# Nanobody replacements against a Halarcobacter protein

The target is the regulator of ribonuclease activity B domain-containing protein from Halarcobacter.

Target sequence: MEKNIKKFFNETAKENNLNLNNKLSWGFYFSHKQSDNLQEAKNLLDPNRYSSSEIIFENKTYYLCVEEISVHNVDSLYNRCKEFQTLAEKLHINSFDGFDVEEIAVS

Starting nanobody, numbered sequentially: QVQLQESGGGLVQPGGSLRLSCAASGSDFSDYDMGWYRQPPGKQREWVATIKFYGTTKYADSVKGRFAISRDNAKNTVYLQMNDLKPEDTAVYYCNARYYSSYSWGQGTQVTVSS

Co-folded model of the target and the binder:
């Protein structure tokens, strides 16, 4: 079980008044030295699950930034992160960097 | 670890404008998502706006078209331009820095919109 995910649900959400029963904007991030492997990952994403996916270049690094507007719990977030970690390994992407979350407009 | 200090709050009449600033100290400001939250009197803190480390902005529906978030990475500063202020915008405004699931908060600046 990923300790950081449990800490997020048990501590960080409370500290920041996040209502985990609401839909939130979950961000997932890949970083790579080139855009090609990130574009391949982007092409494999389920088009019905993710509200956006963008490849950006910042600080000499390419990022694939994936947004999912949904409700997660510890298990579902862990499974999503594992899915992305596996995708990064399969496509030889330098790193799956992790997740963030933010509120969305009116929930 | 980043430290945040807000400024620019005050008393303003309805329809007026204010510009909030948030100075960051510490490392790696350009890697952080920056945001503004507010806590109205007697209510829980609520999200206002976010600017991602790569520049994309997002806004709460209640402030869209009136507020603009921006950042200056050279000055380690994030701004909130607040226009057409309404009494319901009265709150303590907090600057926030986020690196993945790690949050840092400022101490807040009071904005009061009253006749």
């Amino acid at each position: 079980m990923e300790k950081n995910i449990k800490k997020f649900f048990n501590e960080t959400a409370k500290e920041n008044n996040l209502n985990l029963n609401n839909k939130l904007s979950w961000g997932f991030y890949f970083s790579h030295k080139q855009s090609d492997n990130l574009q391949e990952a982007k092409n494999l994403l389920d088009p019905n699950r993710y509200s956006s996916s963008e490849i950006i270049f910042e600080n000499k690094t390419y990022y694939l930034c994936v947004e999912e507007i949904s409700v997660h719990n510890v298990d579902s977030l862990y499974n999503r992160c594992k899915e992305f970690q596996t995708l990064a390994e399969k496509l030889h992407i330098n790193s799956f960097d992790g997740f963030d979350v933010e509120e969305i407009a009116v929930s | 670890q980043v430290q945040l200090q807000e400024s620019g709050g005050g008393l303003v009449q309805p329809g007026g404008s204010l510009r909030l600033s948030c100075a960051a100290s510490g490392s790696d400001f350009s890697d952080y998502d920056m945001g503004w939250y507010r806590q109205p009197p007697g209510k829980q803190r609520e999200w206002v706006a976010t600017i991602k480390f790569y520049g994309t902005t997002k806004y709460a529906d209640s402030v869209k078209g009136r507020f603009a978030i921006s950042r200056d990475n050279a000055k380690n500063t994030v701004y909130l331009q607040m226009n057409d202020l309404k009494p319901e915008d009265t709150a303590v405004y907090y600057c926030n820095a986020r690196y993945y699931s790690s949050y840092s908060w400022g101490q807040g600046t009071q904005v009061t919109v009253s006749s």

All structures and binding effects here are model predictions, and experiments might show something different.

## Across the CDR loops

Q: What do D31G, F53L and Y100L do together?

A: Binder Asp31 hydrogen-bonds to target Asn59, Phe53 rests against target Ile56, Glu58 and Tyr63, and Tyr100 covers target Tyr29, Asp97 and Gly98. Predicted affinity is much lower, with no reliable placement of the nanobody. Losing two aromatic rings may matter, but no single replacement can be blamed.

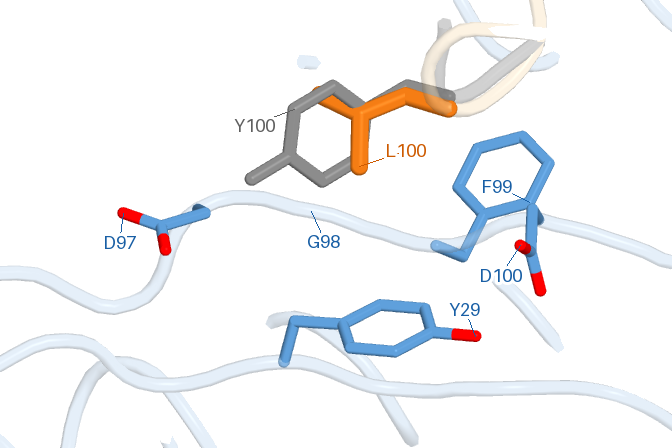
Y100L, with the old side chain gray, the new one orange, and target residues including Tyr29, Asp97 and Gly98 blue. Each close-up shows one of several predicted models, with close polar atoms joined by dashes; the text counts only contacts that most of the models share.

Q: How does T56K, in CDR2, compare with the start?

A: Binder Thr56 only grazes target Glu54. The variant is more likely to bind, by the model, and becomes the running best. Lys56 lies against Glu54 and forms a salt bridge with it, so added reach and positive charge probably suit this acidic spot.

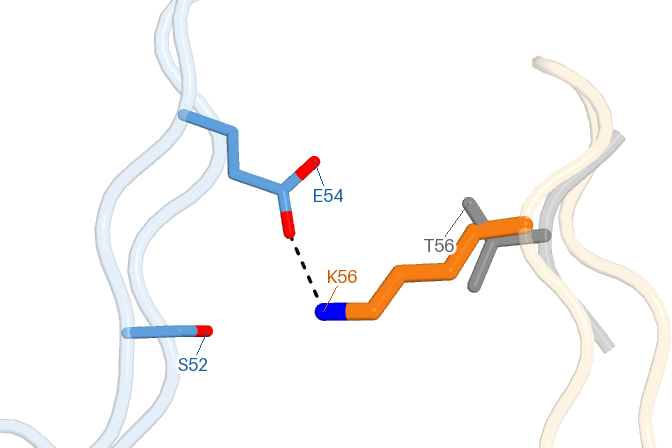
T56K beside target Ser52 and Glu54.

Q: What follows from K52L, Y54F and Y103S?

A: Binder Lys52 hydrogen-bonds to target Tyr29 and forms salt bridges with Asp100 and Glu102. Binder Tyr54 touches target Ile56 and Cys65, while Tyr103 meets target Thr12, Asn16, Leu18 and the Val101 backbone. This combination is far less likely to bind, by the model, and its position is uncertain. Leaving two target acids without their lysine is one plausible cause.

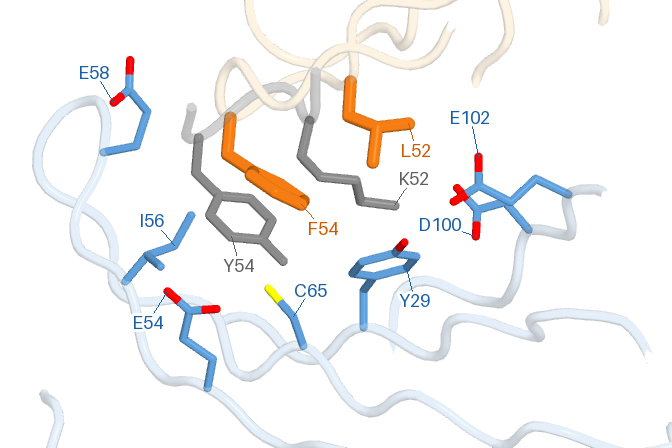
Y54F and K52L near target Tyr29, Ile56, Cys65, Asp100 and Glu102.

## CDR1 and CDR2 along the target's strands

Q: How does the running best respond to D31R, K58R and Y59W?

A: Binder Asp31 now just brushes target Asn59, Lys58 pairs with target Glu67 and Glu102, and Tyr59 has no lasting contact. Predicted affinity is much higher, and all three replacements carry forward. Arg58 keeps both salt bridges and also lies against target Glu102 and Ile104, while Arg31 and Trp59 touch only lightly. Binder Lys56 switches from target Glu54 to Glu67. Arginine's broad charged end may fit well at 58, though this trial cannot apportion credit.

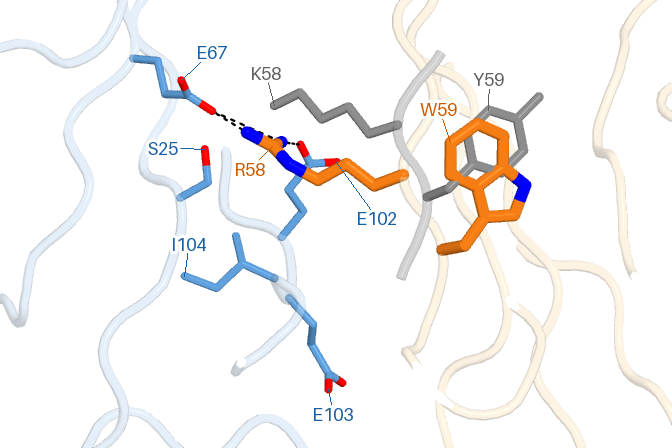
K58R and Y59W near target Glu67, Glu102 and Ile104.

Q: What about F53L with R58K?

A: Binder Phe53 sits among target Tyr29, Ile56, Glu58 and Tyr63, and Arg58 spans target Glu67, Glu102 and Ile104. The pair gives much lower predicted affinity and no convincing complex. Earlier designs dock with Lys58, which casts suspicion on Leu53, shared with the first trial.

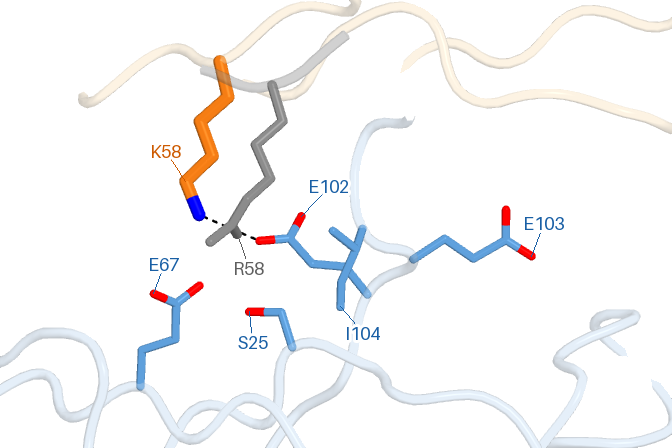
R58K beside target Glu67, Glu102 and Ile104.

Q: Where do R31D, D33S and W59Y lead?

A: Binder Arg31 skims target Tyr29, Asn59 and Tyr63, Asp33 sits near the like-charged target Asp100, and Trp59 grazes target Ala105. By the model, the result is far less likely to bind. Asp31 regains its hydrogen bond to Asn59, Ser33 hardly reaches Asp100, and Tyr59 loses touch. These contacts explain little, but keeping Arg58 is not enough to preserve the earlier gain.

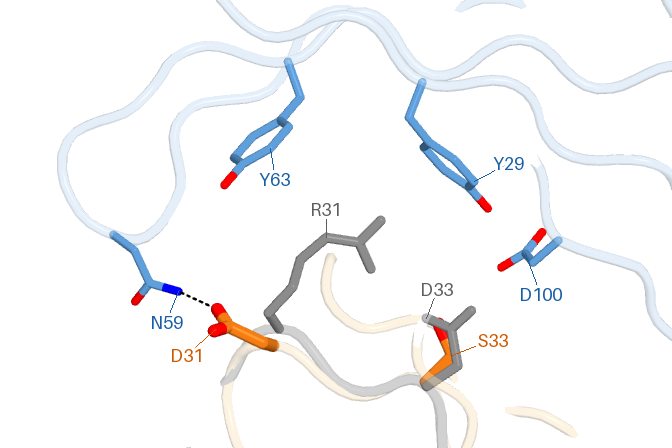
R31D and D33S near target Tyr29, Asn59, Tyr63 and Asp100.

Q: What does R58G do alone?

A: Binder Arg58 bridges target Glu67 and Glu102 and leans on Ile104. With glycine, predicted affinity is far lower. Position 58 no longer holds the target, and binder Trp47 also loses target Ile104. The arginine therefore seems to support nearby packing as well as pairing charges.

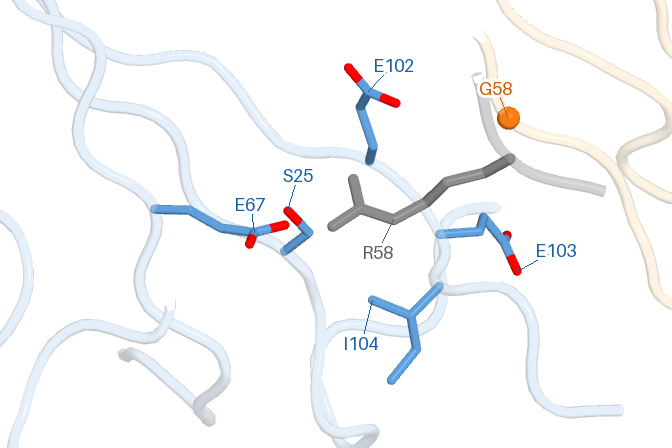
R58G near target Glu67, Glu102 and Ile104.

Q: How does F53Y fare?

A: The ring of binder Phe53 contacts target Tyr29, Ile56, Glu58 and Tyr63. Adding a hydroxyl leaves the nanobody much less likely to bind, by the model, with no dependable arrangement. The site may lack room or a partner for that polar group.

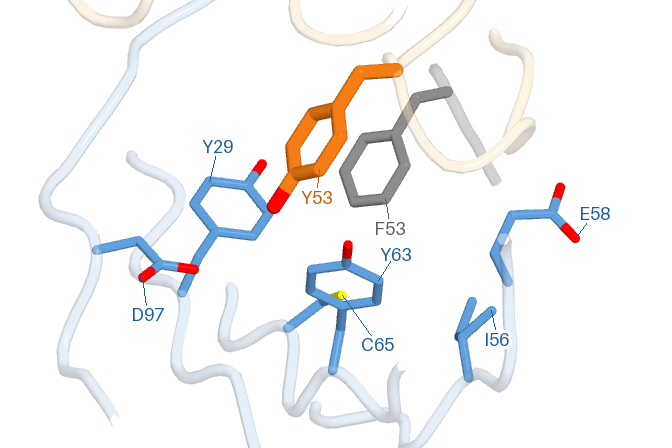
F53Y among target Tyr29, Ile56, Glu58 and Tyr63.

Q: What comes of S30L and R58H?

A: Binder Ser30 hydrogen-bonds to target Asn59, and Arg58 engages target Glu67, Glu102 and Ile104. Predicted affinity is lower. Leu30 rests against Asn59 and bonds to it through the backbone, but His58 makes no stable contact, and binder Lys56 loses target Glu67. Histidine, shorter and mostly neutral, probably cannot serve the two acids.

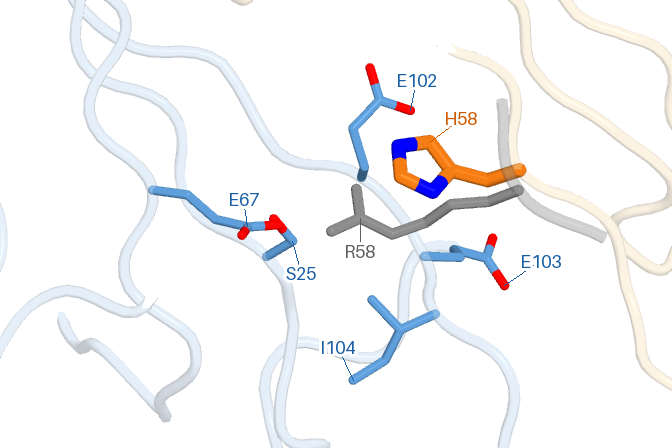
R58H near target Glu67, Glu102 and Ile104.

## CDR3 and CDR2, from the target's helix to its strands

Q: What is the effect of R58L plus S101G?

A: Binder Arg58 pairs with target Glu67 and Glu102, while Ser101 nestles against target Phe8 and Phe99. Together the replacements make predicted affinity much lower. Leu58 touches Glu102 without a salt bridge, and Gly101 trades packing for a backbone hydrogen bond to Phe99. Lost charge at 58 would fit the glycine and histidine results there, though S101G may contribute.

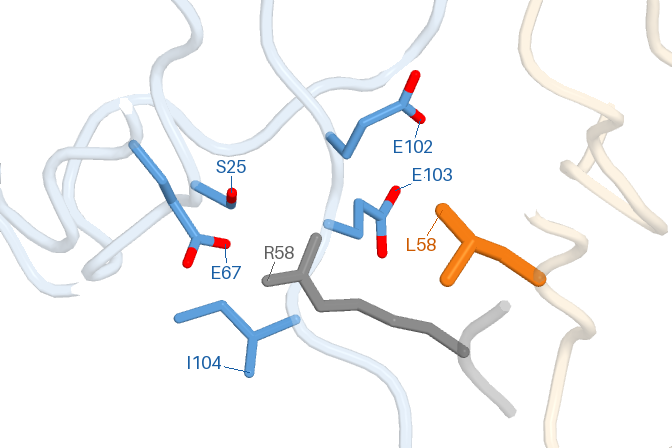
R58L beside target Glu67, Glu102 and Ile104.

Q: What does S101W change?

A: Binder Ser101 lies against target Phe8 and Phe99. Predicted affinity is about the same, so the running best keeps serine. Trp101 retains both contacts and reaches target Asn4, while binder Lys52 loses its salt bridge to target Glu102. The gain and loss may cancel.

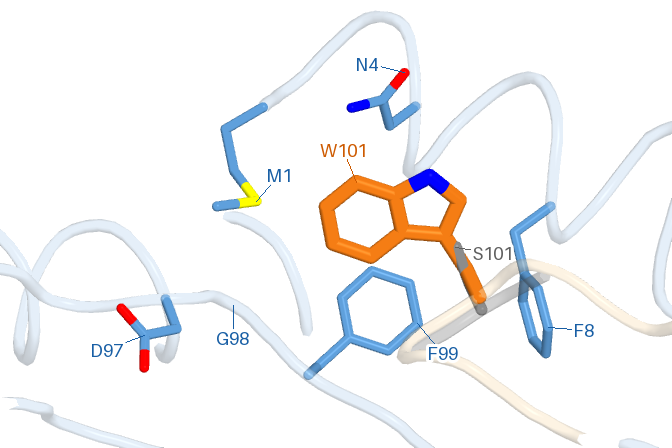
S101W near target Asn4, Phe8 and Phe99.

Q: How do D33F and Y103R work out?

A: Binder Asp33 is close to target Asp100, and Tyr103 lies along the target helix at Thr12 and Asn16. This design is far less likely to bind, by the model. Phe33 meets target Tyr29 and Asp100, and Arg103 keeps the helix contacts while pairing with Asp100. Binder Lys52, however, loses its bonds to both Tyr29 and Asp100, suggesting that the newcomers displace it.

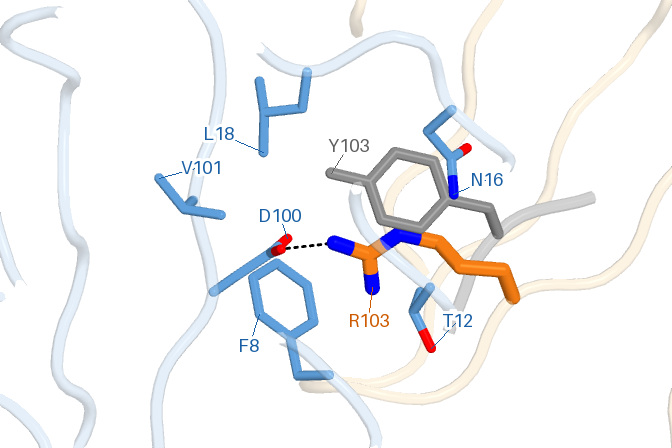
Y103R near target Thr12, Asn16 and Asp100.

Q: What happens with F53M, Y54E and R58M?

A: Binder Phe53 and Tyr54 cover the target patch around Ile56, Tyr63 and Cys65, and Arg58 pairs with target Glu67 and Glu102. Predicted affinity is far lower, and the model settles on no clear binding mode. Removing two rings and a positive charge while adding an acid probably suits this acidic face poorly.

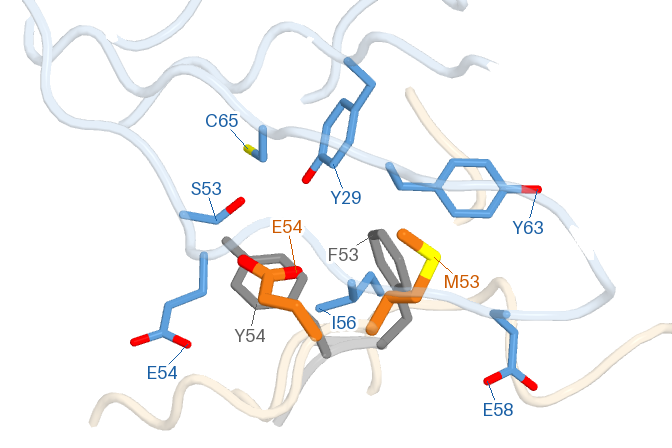
F53M and Y54E near target Ile56, Glu58, Tyr63 and Cys65.

Q: And Y54L by itself?

A: Binder Tyr54 rests on target Ile56 and Cys65. The leucine version is much less likely to bind, by the model. Leu54 keeps those contacts and adds target Tyr29, Glu58 and Tyr63, but binder Phe53 loses Ile56. Leucine may intrude on its neighbor's site, so touching more residues need not mean a better fit.

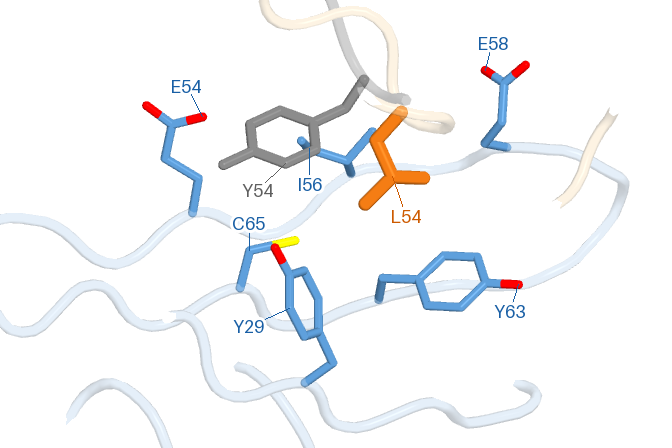
Y54L among target Tyr29, Ile56, Glu58, Tyr63 and Cys65.

## Around target Tyr29, Asp100 and Glu102

Q: What do T50M and Y100R bring?

A: Binder Thr50 brushes target Glu102, and Tyr100 covers target Tyr29, Asp97 and Gly98, hydrogen-bonding to Asp97. The pair has far lower predicted affinity. Met50 remains a faint contact. Arg100 touches target Tyr29 and Phe99 and forms a salt bridge with Asp97, but leaves Gly98, and binder Lys56 loses target Glu67. A flat ring may matter more here than charge, though Met50 could share the blame.

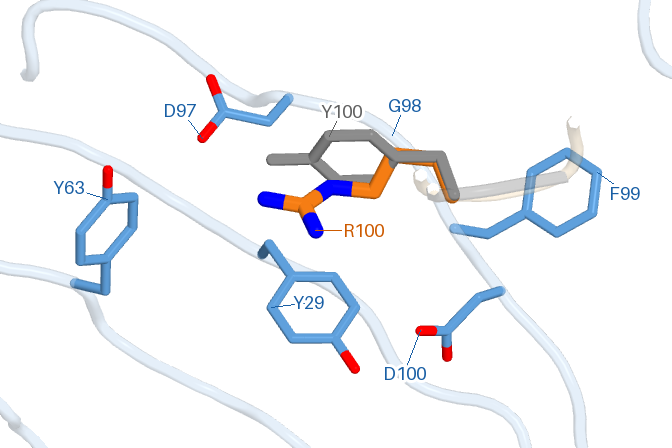
Y100R near target Tyr29, Asp97, Gly98 and Phe99.

Q: What results from R31I and D33L?

A: Binder Arg31 lightly touches target Tyr29, Asn59 and Tyr63, and Asp33 faces the negative charge of target Asp100. Predicted affinity is higher, making this the running best. Ile31 settles against Tyr63, Leu33 lies against target Asp100 and Glu102, and binder Tyr37 and Thr50 gain hydrogen bonds to target Glu103 and Glu102, respectively. Closer packing and relief of repulsion may both help, but neither replacement is tested alone.

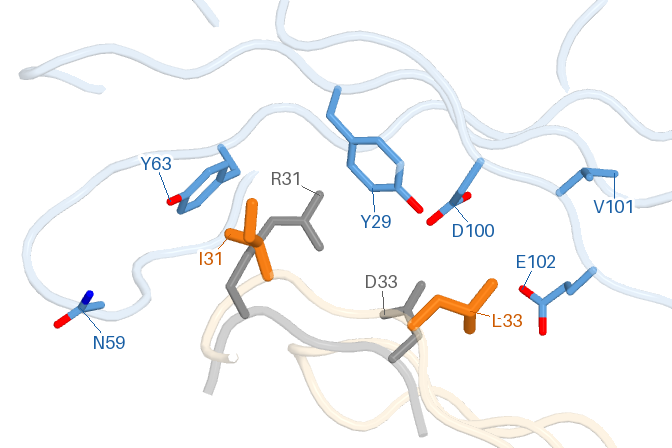
D33L and R31I near target Tyr63, Asp100 and Glu102.

## The whole interface

The overall best carries D31I, D33L, T56K, K58R and Y59W. Its predicted affinity is much higher than the starting nanobody's, and its interface is modelled with confidence.

Final sequence: QVQLQESGGGLVQPGGSLRLSCAASGSDFSIYLMGWYRQPPGKQREWVATIKFYGKTRWADSVKGRFAISRDNAKNTVYLQMNDLKPEDTAVYYCNARYYSSYSWGQGTQVTVSS

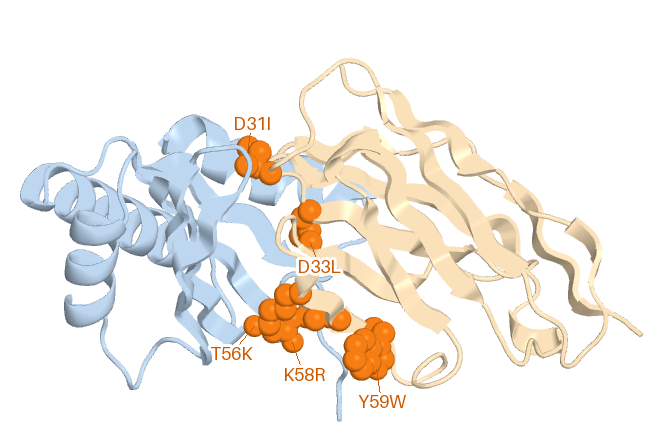
The final complex, with the target pale blue, the binder pale orange, and side chains that differ from the start as orange spheres.

The predictions favor long, positive side chains facing the target's acids: binder Lys52 at target Asp100 and Glu102, Lys56 at Glu67, and Arg58 across Glu67 and Glu102. Beside these, they favor aromatic rings: binder Phe53 and Tyr54 over target Ile56, Tyr63 and Cys65, Tyr100 over target Tyr29 and Gly98, and Tyr103 along the target helix. The evidence for binder positions 52, 100 and 103 comes only from combined replacements.

In CDR1, the model prefers Ile31 and Leu33 as a pair, whereas designs with serine or phenylalanine at 33 do poorly. Binder position 101 accepts serine or tryptophan. The predictions argue against removing the charge at binder position 58, adding a hydroxyl at 53, putting leucine at 54, or gaining new contacts at the expense of Lys52's bonds to target Tyr29 and Asp100.